# Side-chain changes in a minibinder against a phage head-tail adaptor

The target is a phage head-tail adaptor, with the sequence: MKIGKMDKRITLLRPIPSEDGYGGFHTDYEEEGKIWAQVIQTNYAEQEAQGTLMNREQLRLKIRPRKDIRRGWQFKLSGEIYEIETVDNTYRDSTTLIVHRYEQGV

The starting binder has the sequence: SRILRAMEQYKVKAVVDGETPDRVFIDLDVTDEKGRTSRVYATFRRNKDGTYRMALAQVVNRRAKKATRILLSLLQKEEQATELVAAVKAQQ

Backbone model:
Amino acid sequence: MKIGKMDKRITLLRPIPSEDGYGGFHTDYEEEGKIWAQVIQTNYAEQEAQGTLMNREQLRLKIRPRKDIRRGWQFKLSGEIYEIETVDNTYRDSTTLIVHRYEQGV
Amino acid sequence: SRILRAMEQYKVKAVVDGETPDRVFIDLDVTDEKGRTSRVYATFRRNKDGTYRMALAQVVNRRAKKATRILLSLLQKEEQATELVAAVKAQQ
């Protein structure tokens, strides 16, 4: 992993079970920490939301290797919230994340 | 105003984390009377008339559950969101 290319600071948000019926279907998060990341690629991909196709920002990120991040984790980058869709741990020197900008509700 | 009173009651500490032409990102620390704190990462979208609406509120490290719910319920109203954004920007 080349440290000099990881110039983005992201705040990891780990999903936890809802405690006692707040919203019923909401996911709560705990701040797991801040890490360095490299944004490798930015795309705008079609996504279906409530039966409607929408374009939303999708990023591919590289981070230092770790095994705890799962689909459904989120992070904050430059004020924006992203949700992790794919975690690729096949390489020993890095973890790759595919994420989309998170939009609450519709 | 209701939002300003809630901010005082719950000792809300708020910081503008960033801004784009159509959005303001605000970090809120909400503290209840027992000293428990929740953090909210909030995004406010700017309307053409200069008012704001809260487009996203991600609650993190939820410890002040009731206080956070009350605050976020108020921020669903654009006039309350607009007052909060104005107050936070005036602090900078």
């Amino acid at each position: 992993m080349k440290i000099g290319k990881m110039d983005k600071r992201i705040t990891l948000l780990r999903p936890i079970p809802s405690e006692d019926g707040y919203g019923g279907f909401h996911t709560d998060y705990e701040e797991e920490g801040k890490i360095w990341a490299q944004v490798i690629q930015t795309n705008y991909a079609e996504q279906e939301a409530q039966g409607t196709l929408m374009n939303r920002e999708q990023l591919r990120l590289k981070i230092r290797p770790r095994k705890d991040i799962r689909r459904g984790w989120q992070f904050k980058l430059s004020g924006e919230i992203y949700e992790i869709e794919t975690v690729d741990n096949t390489y020993r020197d890095s973890t790759t994340l595919i994420v989309h900008r998170y939009e609450q509700g519709v | 105003s209701r939002i300003l009173r809630a901010m005082e009651q719950y000792k809300v500490k708020a910081v503008v984390d960033g801004e784009t032409p159509d959005r303001v990102f605000i970090d809120l620390d909400v503290t209840d009377e027992k000293g428990r704190t929740s953090r909210v990462y909030a995004t406010f979208r700017r309307n053409k008339d200069g008012t704001y609406r809260m487009a996203l509120a991600q609650v993190v490290n939820r410890r002040a559950k009731k206080a956070t719910r009350i605050l976020l319920s108020l921020l669903q109203k654009e006039e309350q969101a607009t007052e909060l954004v104005a107050a936070v920007k005036a602090q900078q």

However plausible they appear, all structures and binding effects described here are computed, not measured.

## Trial 1: Y41D

Binder Y41, on strand 3, packs against target L13, K76 and I81 and hydrogen-bonds to E31. Should the binder carry Y41D, its predicted affinity will fall. No reliable pose emerges, probably because aspartate leaves a largely nonpolar patch uncovered and brings negative charge near target E31.

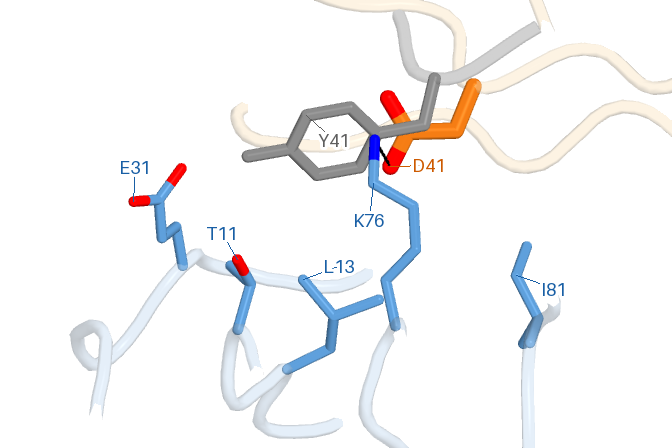
Y41D near target L13, E31, K76 and I81, with the old side chain gray, the new one orange and target residues blue. Here and below, any dashes link polar atoms that lie close in one sampled model; a bond that most other predictions lack is treated as absent in the text.

## Trial 2: Y41E

Glutamate now replaces the same tyrosine over target L13, K76 and I81. As a variant of the running best, Y41E is predicted to be a much weaker binder. The pose is again uncertain, suggesting that a longer acid is no substitute for the ring, even with target K76 nearby.

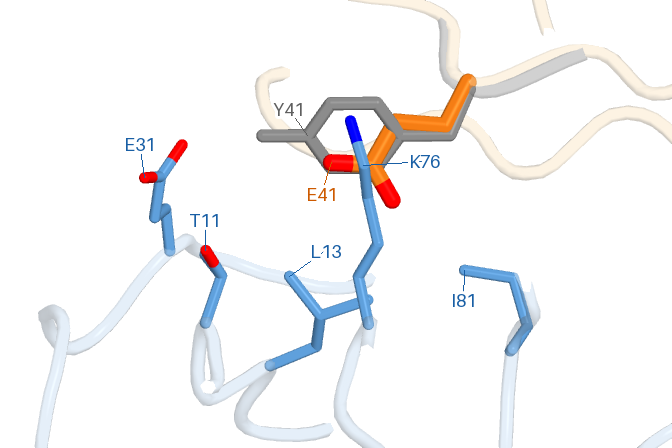
Y41E overlaid on the earlier pose, near target L13, E31, K76 and I81.

## Trial 3: F25W, Y41F and L72Q

Binder F25, on strand 2, rests on target G79 and E80; Y41 covers the L13 patch; and L72, in helix 2, has no lasting target contact. Together the changes greatly improve predicted binding, and this design becomes the running best.

W25 keeps the packing and adds hydrogen bonds to target E80 and the G79 backbone. F41 retains its packing without the bond to E31, while Q72 stays off the interface. Binder R23 gains a salt bridge to target E103, though L56 and V60 lose some contacts. Tryptophan's ring NH may help, but no change is isolated.

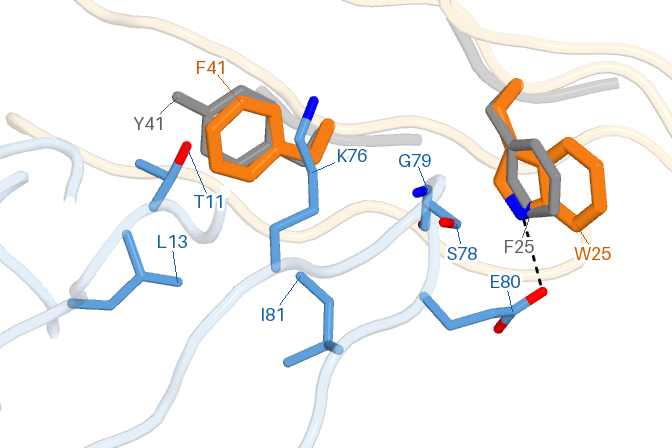
Y41F and F25W with target L13, K76, G79, E80 and I81.

## Trial 4: V60I

Binder V60, on strand 4, packs against target L13 and Y29. With V60I, the binder is likely far poorer than the running best. Isoleucine keeps these contacts and also reaches target E30 and E31. The contacts do not explain the loss, although the extra methyl group may crowd a snug site.

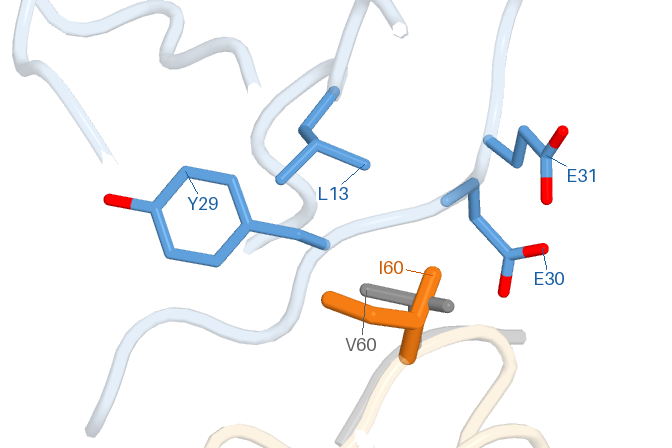
V60I with target L13, Y29, E30 and E31.

## Trial 5: M7L, R39Y and F41N

Binder M7 lies in helix 1 without a stable target contact, R39 on strand 3 pairs with target E31 near K34, and F41 covers L13, K76 and I81. The computed verdict on this variant is strongly detrimental. It has no dependable pose. Losing the ring at 41 would echo the earlier acidic substitutions, but losing the salt bridge may also matter.

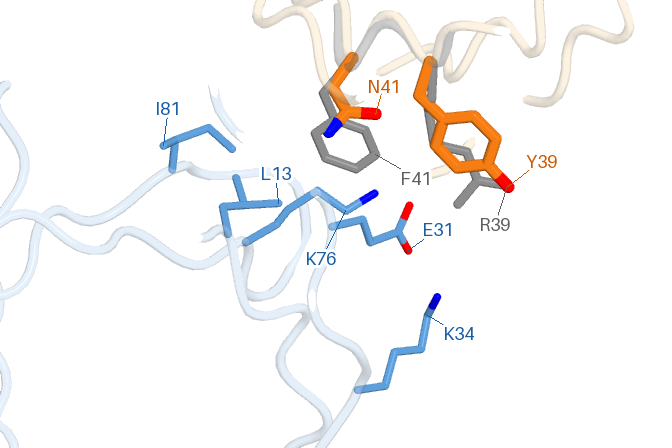
F41N and R39Y overlaid on the earlier pose, near target L13, E31, K34, K76 and I81.

## Trial 6: N61L

Binder N61, in the loop after strand 4, hydrogen-bonds backbone to backbone with target Y29 and also bonds to the E31 backbone. The N61L variant is predicted to bind far less tightly than the running best. Its placement is unresolved, perhaps because leucine's side chain cannot hydrogen-bond to the target's exposed backbone.

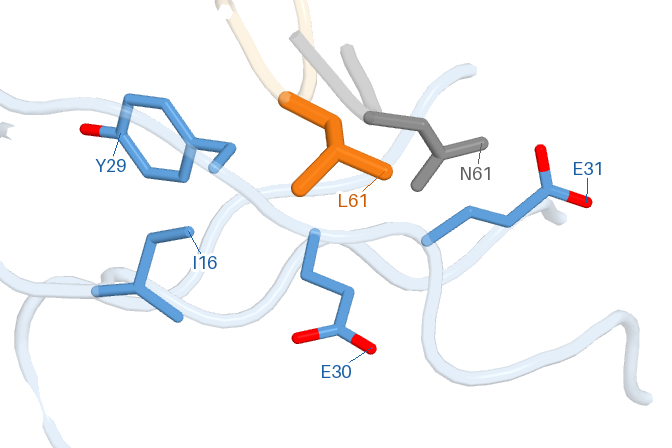
N61L near target I16, Y29, E30 and E31.

## Trial 7: W25F and E78P

Binder W25 packs on and hydrogen-bonds to target G79 and E80, whereas binder E78, in helix 3, has no persistent target contact. Should the binder carry both changes, its expected affinity will fall. F25 preserves the packing but loses the hydrogen bonds. That could account for the decline, as could proline disturbing the helix.

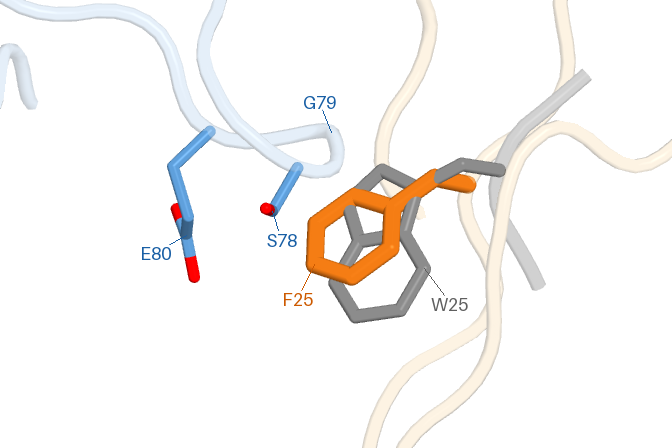
W25F with target S78, G79 and E80.

## Trial 8: W25Y and L56F

Binder W25 lies over target G79 and E80, and L56, on strand 4, touches I81. This double variant of the running best is a much weaker binder in the prediction. Y25 still bonds to target E80 but not to the G79 backbone, F56 extends to Y102 and Q104, and binder R23 loses its bridge to E103. The wider packing apparently does not compensate, though either change could be responsible.

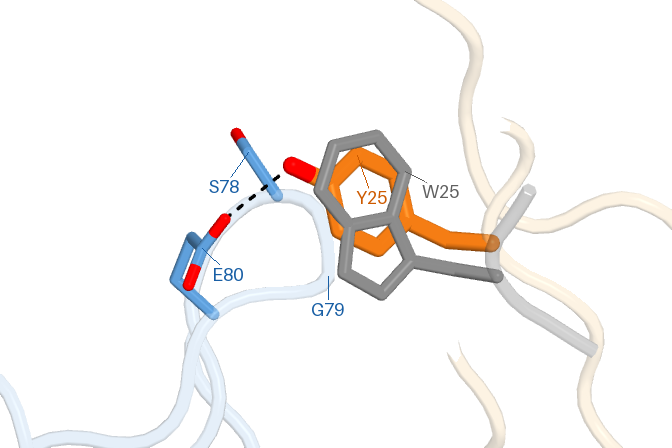
W25Y with target S78, G79 and E80.

## Trial 9: V60A

Alanine replaces the binder valine that sits against target L13 and Y29. The change severely impairs modelled binding. A60 only grazes target L13, Y29 and E31. Taken with V60I, this suggests a site that must be filled but has little spare room.

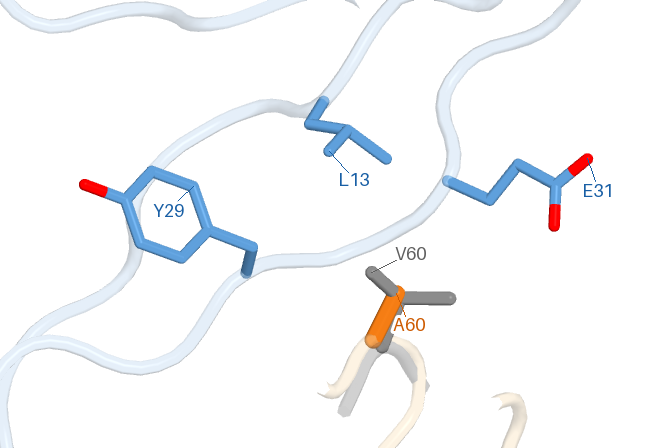
V60A with target L13, Y29 and E31.

## Trial 10: D17N, D27S and R63K

Binder D17 and D27, on strands 1 and 2, both form salt bridges with target K76, while loop residue R63 pairs with E30. The combination is likely a far poorer binder than the running best. No convincing pose is found. Because lysine conserves the charge at 63, neutralizing both partners of K76 is the more plausible cause.

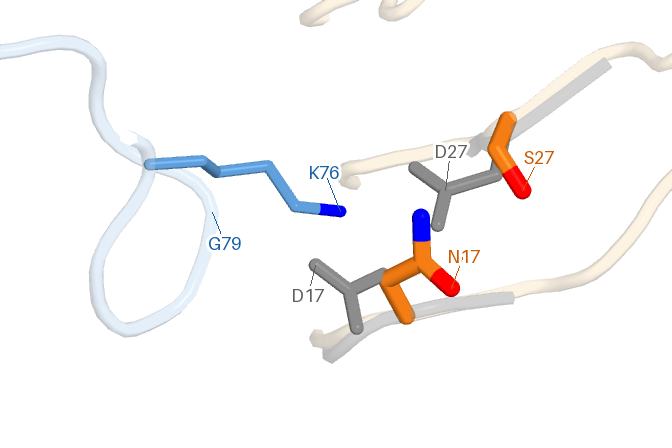
D17N and D27S overlaid on the earlier pose, near target K76 and G79.

## Trial 11: V60M

Methionine takes the place of binder V60 against target L13 and Y29. The change is predicted to be highly detrimental. The complex has no well-defined arrangement, so nonpolar character alone seems insufficient; a long, flexible chain probably fits less well than compact valine.

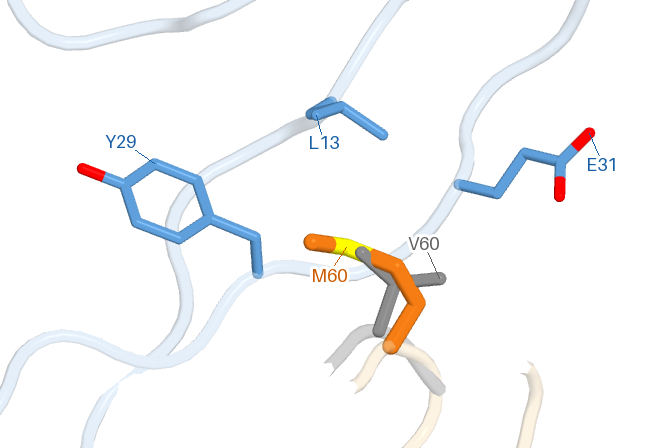
V60M near target L13, Y29 and E31.

## Trial 12: D27Q and Q58W

Binder D27 pairs with target K76, and Q58, on strand 4, hydrogen-bonds to Q74 and packs on I81. This variant is expected to bind much less tightly than the running best. It cannot be placed reliably. The missing charge, tryptophan's rigid bulk, or both may be at fault.

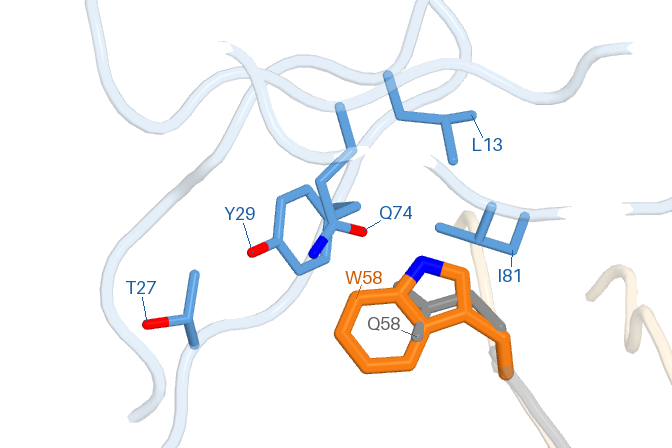
Q58W overlaid on the earlier pose, near target L13, Y29, Q74 and I81.

## Trial 13: D17W and R39H

Binder D17 and R39 form salt bridges with target K76 and E31, respectively. Should the binder carry D17W and R39H, its predicted affinity will fall sharply. The pose is uncertain. Tryptophan is uncharged and histidine mostly so, which probably removes both pairings, though their costs cannot be separated.

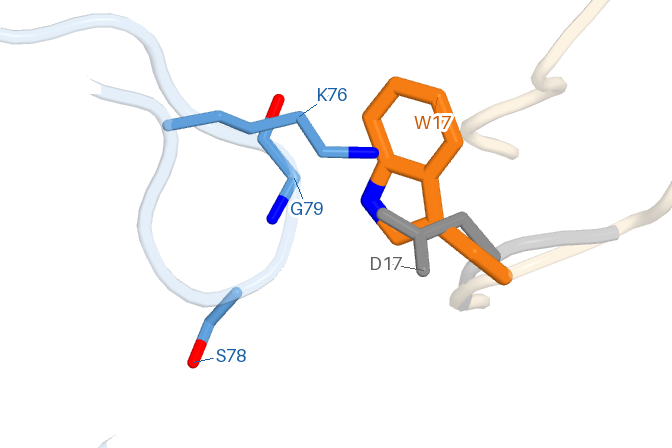
D17W overlaid on the earlier pose, near target K76, S78 and G79.

## Trial 14: Q58R

Binder Q58 bonds to target Q74 and leans on I81. As a variant of the running best, Q58R is predicted to be a stronger binder, and it is carried forward.

Arginine keeps both contacts, adds packing on target L13, Y29 and Y102, and hydrogen-bonds to Y102. Binder L56 regains Y102 and Q104, while R23 loses E103. Arginine probably suits this mixed surface because its long stem covers nonpolar groups while its tip donates hydrogen bonds.

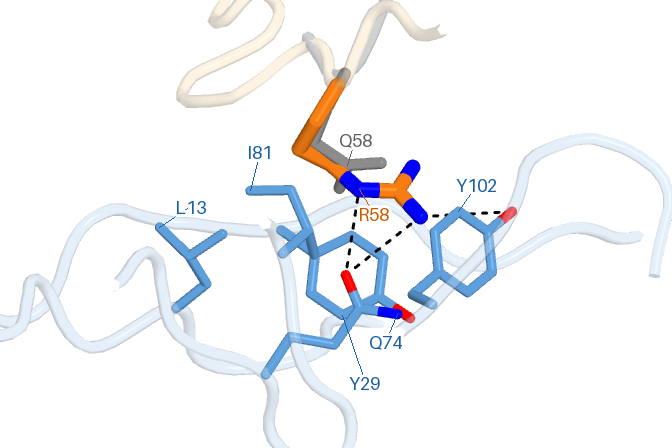
Q58R with target L13, Y29, Q74, I81 and Y102.

## Trial 15: R58A

Binder R58 spans target L13, Y29, Q74, I81 and Y102. Trimming it to alanine impairs predicted binding. A58 touches only I81, and binder L56 loses its packing, although the bridge from R23 to target E103 returns. This supports the inference that reach and hydrogen bonding matter at 58.

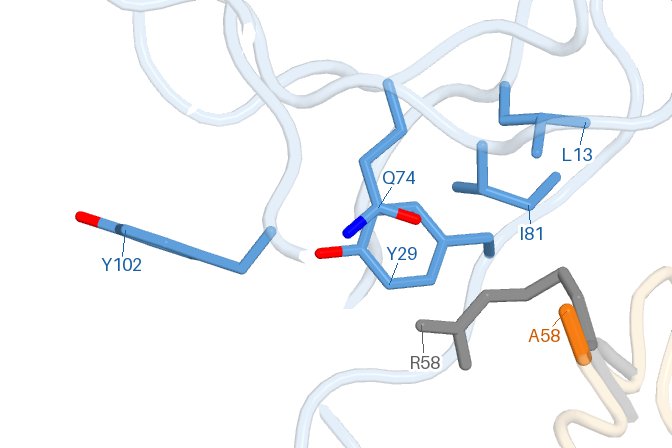
R58A with target L13, Y29, Q74, I81 and Y102.

## Trial 16: N61D

Binder N61 bonds to the backbone of target Y29 and E31. With N61D, the binder is likely poorer than the running best. The bonds survive, but the new negative charge sits beside target E30 and E31, making repulsion a reasonable explanation. Among other shifts, binder L56 and R58 lose interactions with target Y102.

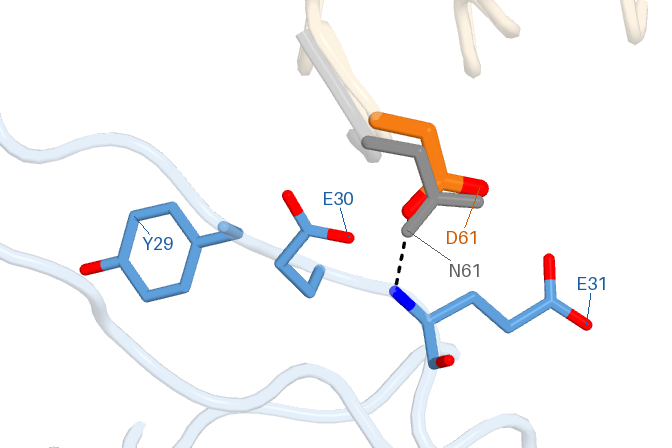
N61D with target Y29, E30 and E31.

## Trial 17: W25F, R39K and R63K

Binder W25 hydrogen-bonds to target G79 and E80, while R39 and R63 pair with E31 and E30. The predicted effect of these changes is detrimental. Both lysines keep the salt bridges, though K39 lies near the like-charged target K34. F25 loses its hydrogen bonds, and binder R58 and V60 lose target Y102 and Y29, respectively. The result again points toward tryptophan at 25 without isolating it.

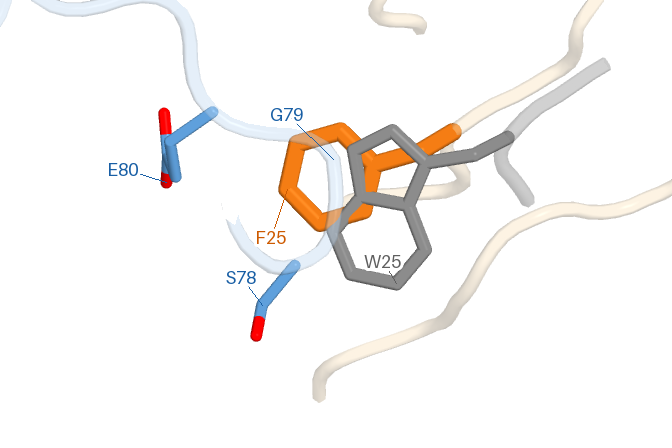
W25F with target S78, G79 and E80.

## Trial 18: R23K and K65A

Binder R23, on strand 2, pairs with target E80 but lies close to the positive R101; K65, in helix 2, has no regular target contact. The variant is predicted to bind more tightly and becomes the running best.

K23 has the same neighbors and A65 stays off the interface, while hydrogen bonds from binder W25 to target E80 and binder R62 to target H26 disappear. The contacts do not explain the gain. Alanine may stabilize the helix, but neither change is tested alone.

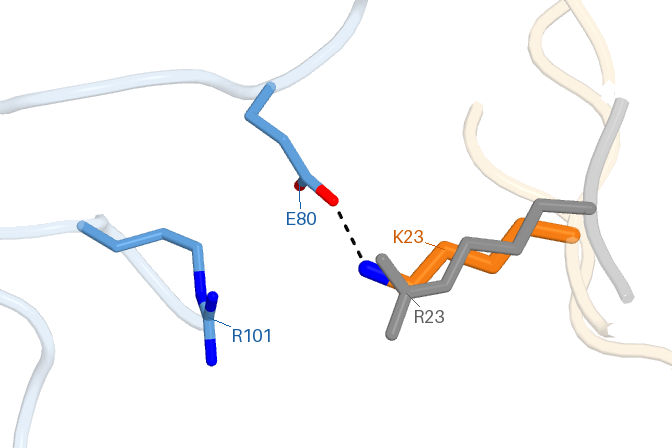
R23K with target E80 and R101.

## Trial 19: W25F, R58N and V60I

Binder W25 bonds to the target G79 backbone, R58 bonds to Q74 and packs on L13, Y29 and I81, and V60 sits against L13 and Y29. Should the binder carry all three changes, its expected affinity will drop steeply. No trustworthy pose remains. V60I was already costly alone, and the smaller residues at 25 and 58 may add to the loss.

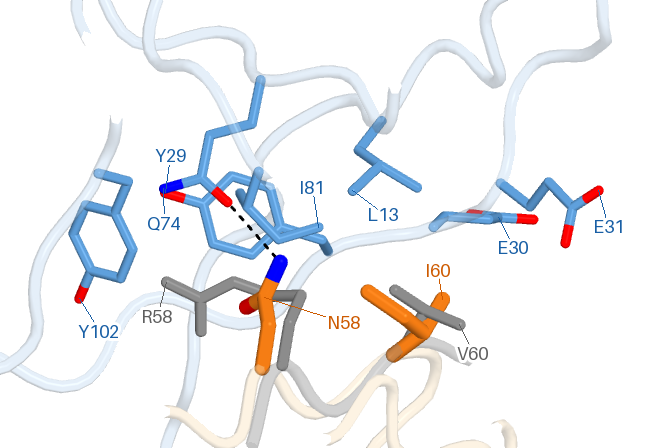
R58N and V60I near target L13, Y29, E30, E31, Q74, I81 and Y102.

## What the predictions favor

The best design overall comes from trial 18 and carries R23K, F25W, Y41F, Q58R, K65A and L72Q. It is predicted to bind far better than the starting binder, with a confidently modelled interface.

Its sequence is: SRILRAMEQYKVKAVVDGETPDKVWIDLDVTDEKGRTSRVFATFRRNKDGTYRMALARVVNRRAAKATRILQSLLQKEEQATELVAAVKAQQ

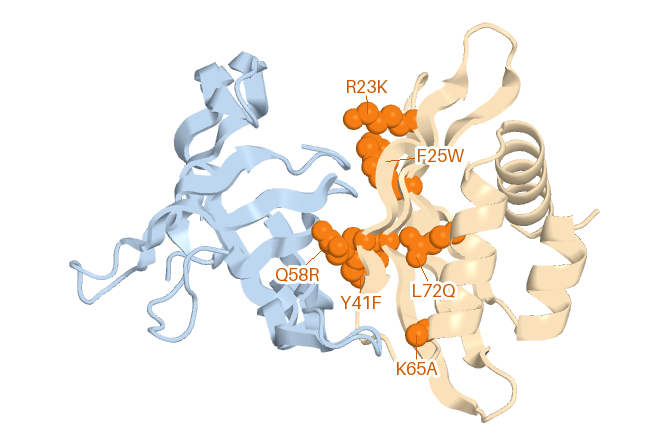
The final complex, with the target pale blue, the binder pale orange and side chains that differ from the start as orange spheres.

Over the patch formed by target L13, Y29 and I81, the predictions favor an aromatic ring at binder position 41, arginine at 58 reaching to target Q74, and valine at 60, with L56 packing alongside. At binder position 61 they favor neutral, polar asparagine against the target backbone. Tryptophan at 25, bonding to the target G79 backbone, is also preferred, although that evidence comes from combined changes.

Around this center, the modelled interface pairs opposite charges: binder D17 and D27 with target K76, and binder K23, R39, R62 and R63 with target E80, E31, D28 and E30, respectively. None of these pairs is tested singly.

The predictions argue against acids at binder positions 41 and 61, leucine at 61, truncation at 58, and either smaller or larger side chains at 60. Designs that remove the charge partners of target K76 also fare poorly, and additional contacts alone do not ensure better predicted binding.